# Editing a minibinder against an archaeal arrestin-like domain

A phenylalanine, the first of a back-to-back pair near the start of the target chain, is the landmark of this site. It lies in a stretch rich in aromatic rings and lysines. The target is an arrestin-like N-terminal domain-containing protein from the TACK group, and the binder is a helical miniprotein of 63 residues.

Target sequence: MGFFKMFKKPKTSVKLKIPKNTFSLGSNIDVTIIVSAKEEFDATEVRAELRCVEKVRRERWVYNQRLRRNIRHVYWDTETLLSEDLNASKQIHIVPGFKKTFPITIHIPASGRETLDGVDNNVTWFLKGVVAVDGRPDATSETFELQIIRATAATAKPEVRMVPCEYCKTLMPETSSSCPICGAPRKN

Starting binder: VSEEDRRDYREFRDEIRRGEISESAENFIRAHLELMLEYAKHQSEEMRRMVREFEEVWREYLR

Computed backbone of the complex, before any changes:
Amino acid sequence: MGFFKMFKKPKTSVKLKIPKNTFSLGSNIDVTIIVSAKEEFDATEVRAELRCVEKVRRERWVYNQRLRRNIRHVYWDTETLLSEDLNASKQIHIVPGFKKTFPITIHIPASGRETLDGVDNNVTWFLKGVVAVDGRPDATSETFELQIIRATAATAKPEVRMVPCEYCKTLMPETSSSCPICGAPRKN
Amino acid sequence: VSEEDRRDYREFRDEIRRGEISESAENFIRAHLELMLEYAKHQSEEMRRMVREFEEVWREYLR
């Protein structure tokens, strides 16, 4: 293998086929990983990577000896709330012209955090397909941002009366305390 | 230095200049750059020149 070739990912396209970008906590997502290759190599794994990341604005006071006073440092902490690798295939030999789909079911835990886009706090869900290879960069799909909401009563009981959200006008269950789309609290 | 090596280098260099490298490729380079530089010390003058140019391209990308 040429020296510079080892710094390049295999000539392989990785794509995700996802039915939608908004899902409920506790639901399953049926995803298809689509792999097309123009190069021969051994893939060590085909997988989906599901991650949930929280970014929190923090402040701390640090004594500055030069100024002889405490100064405020504002910074953003990043915390991984969930990191799951979901295997779709073990080691496979790939050849030019290879094209194969790998269906996989991803479970969003009911105990997880819903998507949040706040002033001081963001919770974001990401999904990425990966074709792993030893000694070279992995071939990956684009990273998909998912919107994760709490389940609505509409998915559980069709006889629940639906009312428009006061803020976004999306129909929501009368029994819900917040809008499943915008997250706004429901006025009673 | 093979013609394949020159072609691979040019393609890779151009991808970096266009900002078209993946996050996994970026992380791989960060992890292996020092080994690449050490490897090049024991190679032909042409290879050493290519690696030196690559290092400059990489540093510019990081700016």

The structures here are computed, so every effect on binding is a prediction too. Each mutant is built from and compared with the baseline, the best design so far. Every edit is to the binder.

## Tyr9→Met and Met47→Ile

Would Tyr9→Met with Met47→Ile be a step backward for this binder?

Prediction: Yes, binding worsens. In the baseline, Tyr9 in helix 1 rests against target Phe4, and Met47 in helix 3 touches target Phe3 and Phe4. The mutant cannot be placed reliably on the target. Losing a ring or introducing a stiffer, branched side chain could each spoil the fit, but this pair does not separate them.

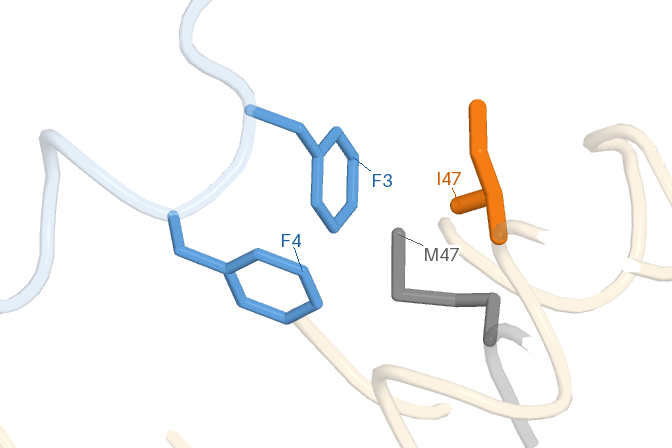
Met47→Ile beside target Phe3 and Phe4, with the old side chain gray, the new one orange and target residues blue. Throughout, dashed lines are the polar contacts of just the one model drawn; only those that persist from model to model count as bonds in the text.

## Asp8→Glu and Ala25→Met

If we introduce Asp8→Glu and Ala25→Met, does binding go down?

Prediction: Yes, it drops. Asp8 in helix 1 only grazes target Phe4, Lys5 and Lys8, while Ala25 in helix 2 sits against target Pro137. Both replacements are longer, but the model finds no dependable binding arrangement, so contacts cannot explain the loss. The baseline stays.

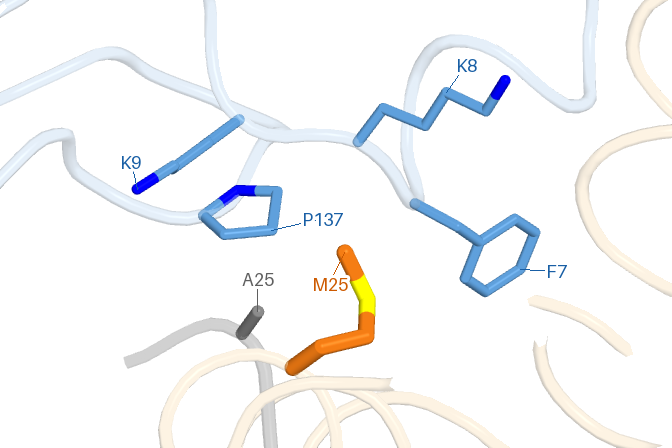
Ala25→Met with target Phe7, Lys8, Lys9 and Pro137.

## Tyr9→Met

Is the Tyr9→Met mutant a stronger binder than the baseline?

Prediction: No, weaker. This edit alone leaves the binder's placement uncertain. Tyrosine offers target Phe4 a broad, rigid face that flexible methionine probably cannot replace. That could account for the first mutant's loss as well, leaving the effect of Ile47 unknown.

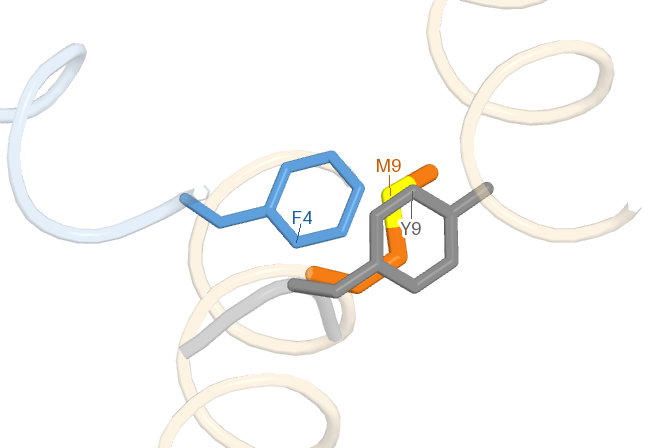
Tyr9→Met near target Phe4, with the mutant laid onto the baseline's pose.

## Met36→Phe and Tyr39→Glu

Does the mutant with Met36→Phe and Tyr39→Glu bind the target more tightly than the baseline does?

Prediction: Yes, more tightly. Both positions lie in helix 2. Met36 touches target Phe3, Phe4 and Phe7; Phe36 keeps these partners and adds Met6. Glu39 still lies against target Phe3, as the tyrosine did. Elsewhere, binder Ile29 meets target Phe7, binder Ala40 meets target Phe3, and binder Asp8 forms a salt bridge with target Lys8.

A ring plausibly fills this hydrophobic cluster better, and an added acid may suit the lysine-rich segment, though neither edit can claim the credit alone. Both enter the baseline.

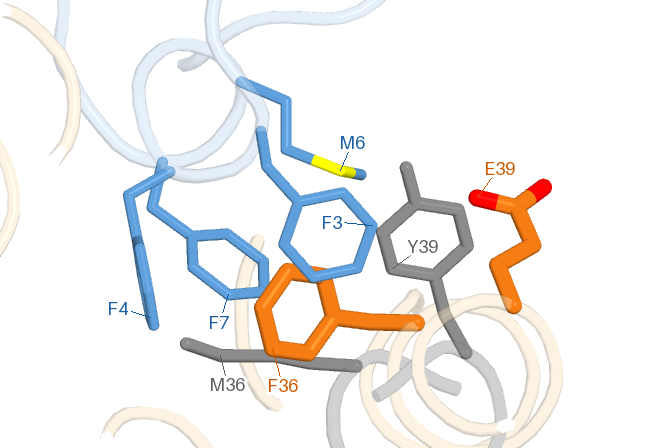
Met36→Phe and Tyr39→Glu with target Phe3, Phe4, Met6 and Phe7.

## Ser24→Asn and Met47→His

In your view, is Ser24→Asn with Met47→His a gain or a loss for binding?

Prediction: Seemingly a large loss. Ser24 in helix 2 hydrogen-bonds to the backbone of target Asp138, and Met47 lies against target Phe3 and Phe4. No trustworthy complex emerges for the mutant. Asparagine may be too long for serine's bond, or histidine too polar for the rings. Neither edit is kept.

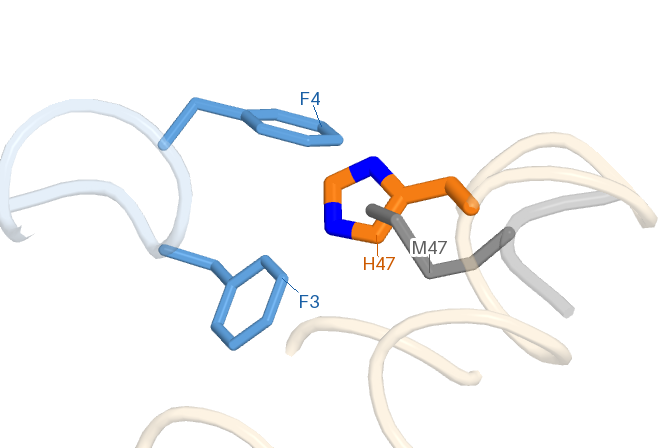
Met47→His beside target Phe3 and Phe4.

## Glu4→Phe and Phe28→Leu

Would Glu4→Phe with Phe28→Leu set this binder back?

Prediction: Yes, binding worsens. Glu4 in helix 1 only brushes target Lys5, and its replacement finds no lasting partner. Phe28 in helix 2 spans two parts of the target, Met6 and Phe7 on one side and the loop of Gly135, Arg136 and Pro137 on the other. Leu28 reaches only the loop, suggesting that the span needs a larger side chain.

Binder His32 picks up target Met6, but binder Phe36 loses it, and binder Val51 loses target Phe4. Binder Arg7 also comes near the like-charged target Lys11. Either edit may contribute, and both are dropped.

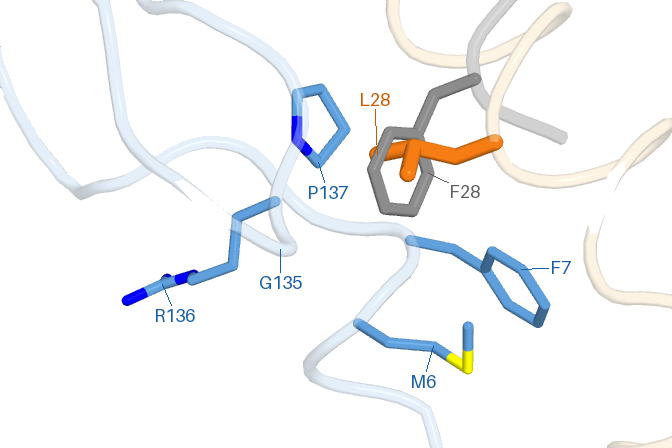
Phe28→Leu with target Met6, Phe7, Gly135, Arg136 and Pro137.

## Met47→Gln

If we introduce Met47→Gln, does binding go down?

Prediction: Yes, it drops. Gln47 keeps target Phe3 but loses Phe4, and binder Phe54 loses target Phe7. New contacts from binder Asp5, to target Phe3 and the backbone of Phe4, do not make up the difference. Glutamine is about as long as methionine, so its polar tip is the likely problem. The isoleucine and histidine mutants, though each carries another edit, also fit a preference for a flexible, nonpolar chain here.

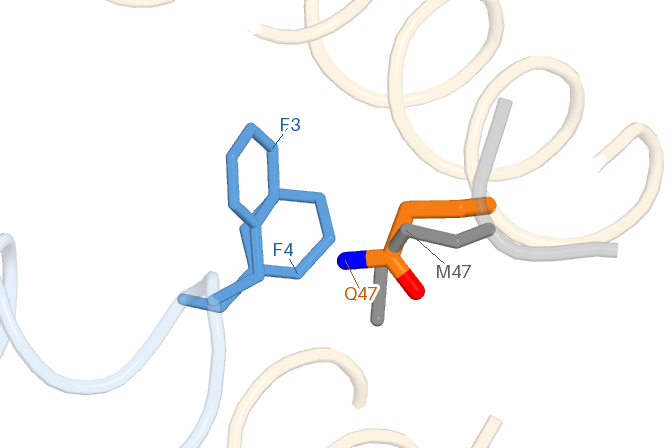
Met47→Gln beside target Phe3 and Phe4.

## Ala25→Gln

Is the Ala25→Gln mutant a stronger binder than the baseline?

Prediction: Yes, stronger. Gln25 keeps alanine's contact with target Pro137 and adds a hydrogen bond to the backbone of target Phe7. Binder Phe12 gains contact with target Phe4, while binder Asp5 gives up its bond to the backbone of target Phe3. The amide probably supplies the benefit, since the methionine tried earlier has similar reach but cannot make that bond. Gln25 joins the baseline.

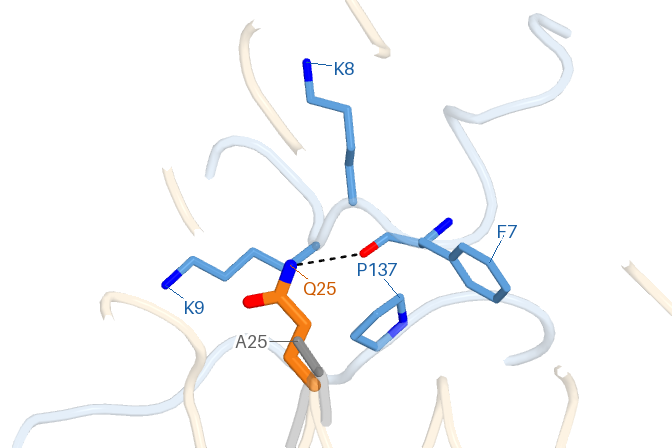
Ala25→Gln with target Phe7, Lys8, Lys9 and Pro137.

## Asp8→Asn and Phe36→Leu

Does the mutant with Asp8→Asn and Phe36→Leu bind more tightly than the baseline?

Prediction: No, far less tightly. Asparagine removes the charge behind Asp8's salt bridge to target Lys8. Leucine takes the ring away from target Phe3, Phe4, Met6 and Phe7. With no convincing placement for the mutant, either change or both could be responsible.

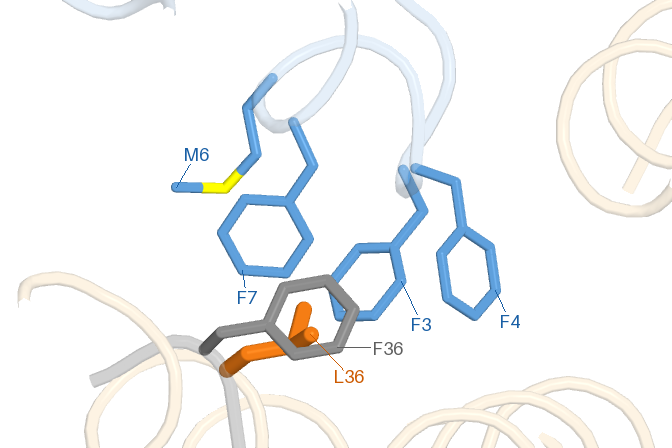
Phe36→Leu with target Phe3, Phe4, Met6 and Phe7, the mutant laid onto the baseline's pose.

## Gln43→Pro and Phe54→Tyr

Would you call Gln43→Pro with Phe54→Tyr a gain or a loss for binding?

Prediction: Seemingly a large loss. Gln43, in the loop before helix 3, touches target Phe3, whereas Pro43 makes no consistent contact. Tyr54 in helix 3 keeps phenylalanine's partners, target Phe4 and Phe7. Binder Phe12 loses target Phe4 and binder Phe36 loses target Met6, although binder Glu11 gains a salt bridge to target Lys11.

Proline may distort the loop, or tyrosine's hydroxyl may sit poorly among nonpolar neighbors. The baseline is unchanged.

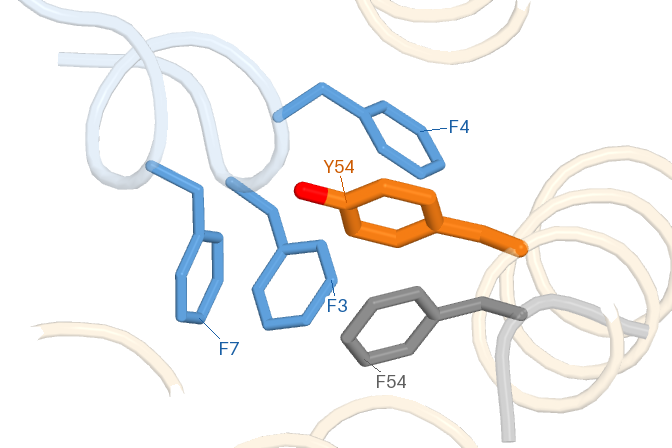
Phe54→Tyr with target Phe3, Phe4 and Phe7.

## Phe54→Pro

Would Phe54→Pro be a step backward?

Prediction: Yes, binding worsens sharply. The ring that meets target Phe4 and Phe7 is gone, and the model cannot settle on a complex. Proline also lacks the backbone NH that a helix needs, so the loss may reflect damage to helix 3 as much as missing packing.

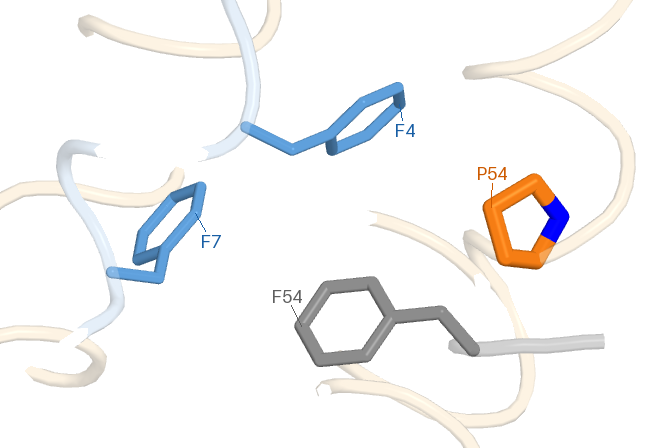
Phe54→Pro beside target Phe4 and Phe7.

## Glu23→Ala and Phe36→Met

If we introduce Glu23→Ala and Phe36→Met, does binding go down?

Prediction: Yes, it drops steeply. Glu23 in helix 2 forms salt bridges with target Arg51 and Lys128, which alanine cannot do. Met36 undoes the aromatic replacement in the hydrophobic cluster. The mutant's position on the target is unresolved. Because the starting design has a modeled interface with Met36, the lost acid may well matter, but neither edit is isolated.

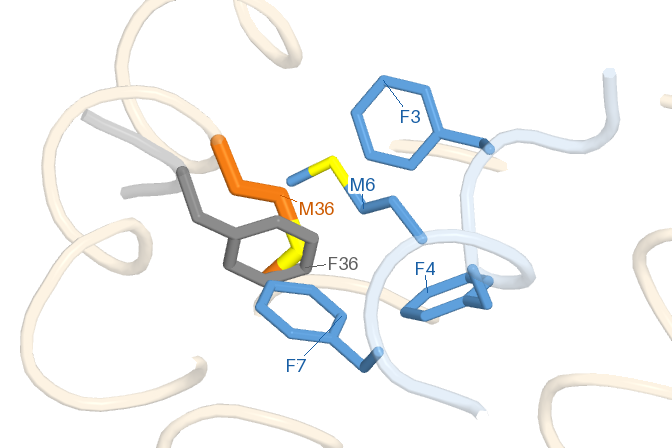
Phe36→Met with target Phe3, Phe4, Met6 and Phe7.

## Ser22→Arg

Is the Ser22→Arg mutant a stronger binder than the baseline?

Prediction: No, weaker. Ser22, in the loop before helix 2, scarcely reaches target Thr140. Arg22 hydrogen-bonds to the backbones of target Thr140 and Ser141, so the contacts do not explain the loss. Perhaps fixing a long side chain in place is costly, or positive charge is unwelcome near the target's lysines. Serine stays.

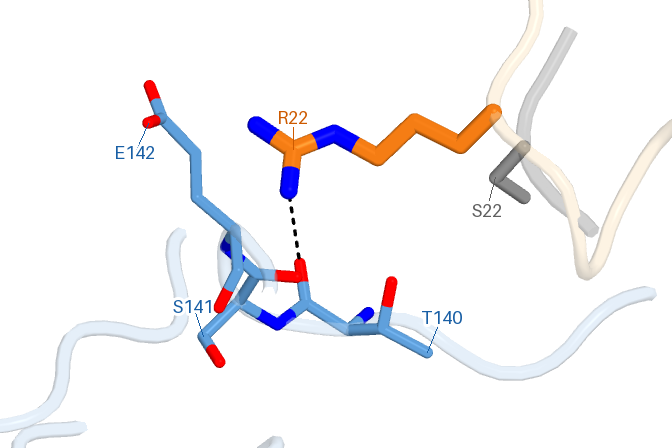
Ser22→Arg with target Thr140, Ser141 and Glu142.

## Phe12→Leu and Ser22→Asp

Does the mutant with Phe12→Leu and Ser22→Asp bind more tightly than the baseline?

Prediction: Yes, more tightly. In helix 1, Phe12 touches target Phe4 and Phe7, whereas Leu12 touches Phe7 and Lys8. Asp22 trades serine's faint contact with target Thr140 for packing and a salt bridge with target Lys9. Binder Gln25 also meets that lysine, and binder Asp5 regains its bond to the backbone of target Phe3.

Together with the arginine result, this suggests that position 22 prefers negative charge, although leucine may share the credit. Both edits are carried forward.

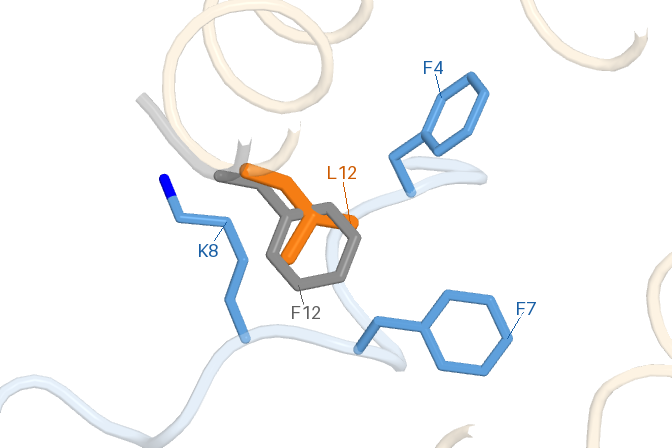
Phe12→Leu with target Phe4, Phe7 and Lys8.

## Gln25→Arg and Gln43→Asp

Is Gln25→Arg with Gln43→Asp a gain or a loss for binding?

Prediction: Seemingly a loss. Arg25 preserves glutamine's bond to the backbone of target Phe7 and its packing against target Lys9 and Pro137, but puts positive charge beside that lysine. The shorter Asp43 hardly reaches target Phe3. Binder Asp22 stops packing against target Lys9 and binder Met47 loses target Phe4, though binder Glu23 gains a salt bridge to target Lys128. Charge repulsion and thinner packing are both plausible causes, and neither edit is kept.

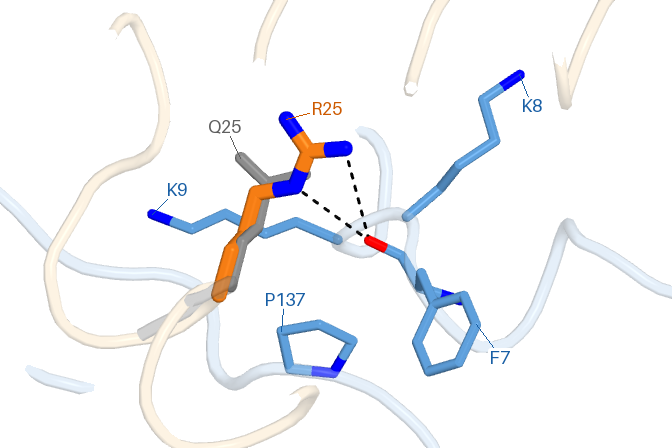
Gln25→Arg with target Phe7, Lys8, Lys9 and Pro137.

## The resulting design

The best design carries Phe12→Leu, Ser22→Asp, Ala25→Gln, Met36→Phe and Tyr39→Glu. It is predicted to bind far better than the starting binder, and its interface is modeled with confidence.

Final binder: VSEEDRRDYRELRDEIRRGEIDESQENFIRAHLELFLEEAKHQSEEMRRMVREFEEVWREYLR

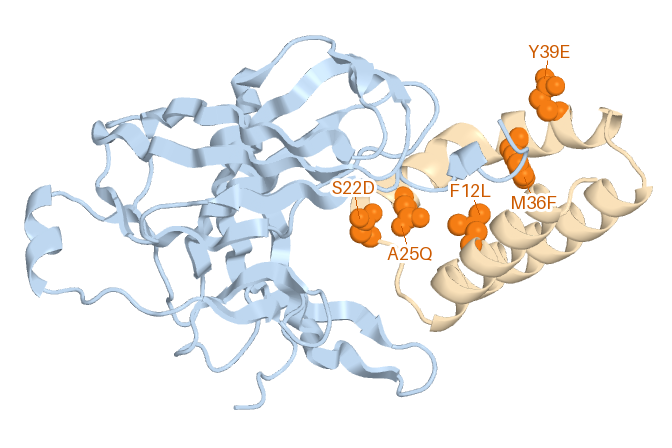
The whole final complex, with the target pale blue, the binder pale orange and side chains that differ from the start as orange spheres.

## What this target wants

The predictions favor a hydrophobic cradle around target Phe3, Phe4, Met6 and Phe7. On the binder, that means aromatic rings at positions 9, 28, 36 and 54 and a flexible, nonpolar methionine at 47, while leucine serves at 12. Single edits support Tyr9 and Met47 most directly. The case for Phe28 and Phe36 rests on paired edits, and that for Phe54 partly on a proline that may break the helix.

Around this core, the predictions favor acids facing the target's lysines, with binder Asp8 and Glu11 at target Lys8 and binder Asp22 at target Lys9. Glu23 also appears worth keeping. A neutral amide at 25 reaches the backbone of target Phe7, small polar Ser24 bonds to that of target Asp138, and Gln43 helps cover target Phe3.

They disfavor removing the rings at 9, 28, 36 or 54, polar residues at 47, arginine at 22 and possibly 25, and proline at 54 and possibly 43. Added hydrogen bonds alone do not guarantee better predicted binding.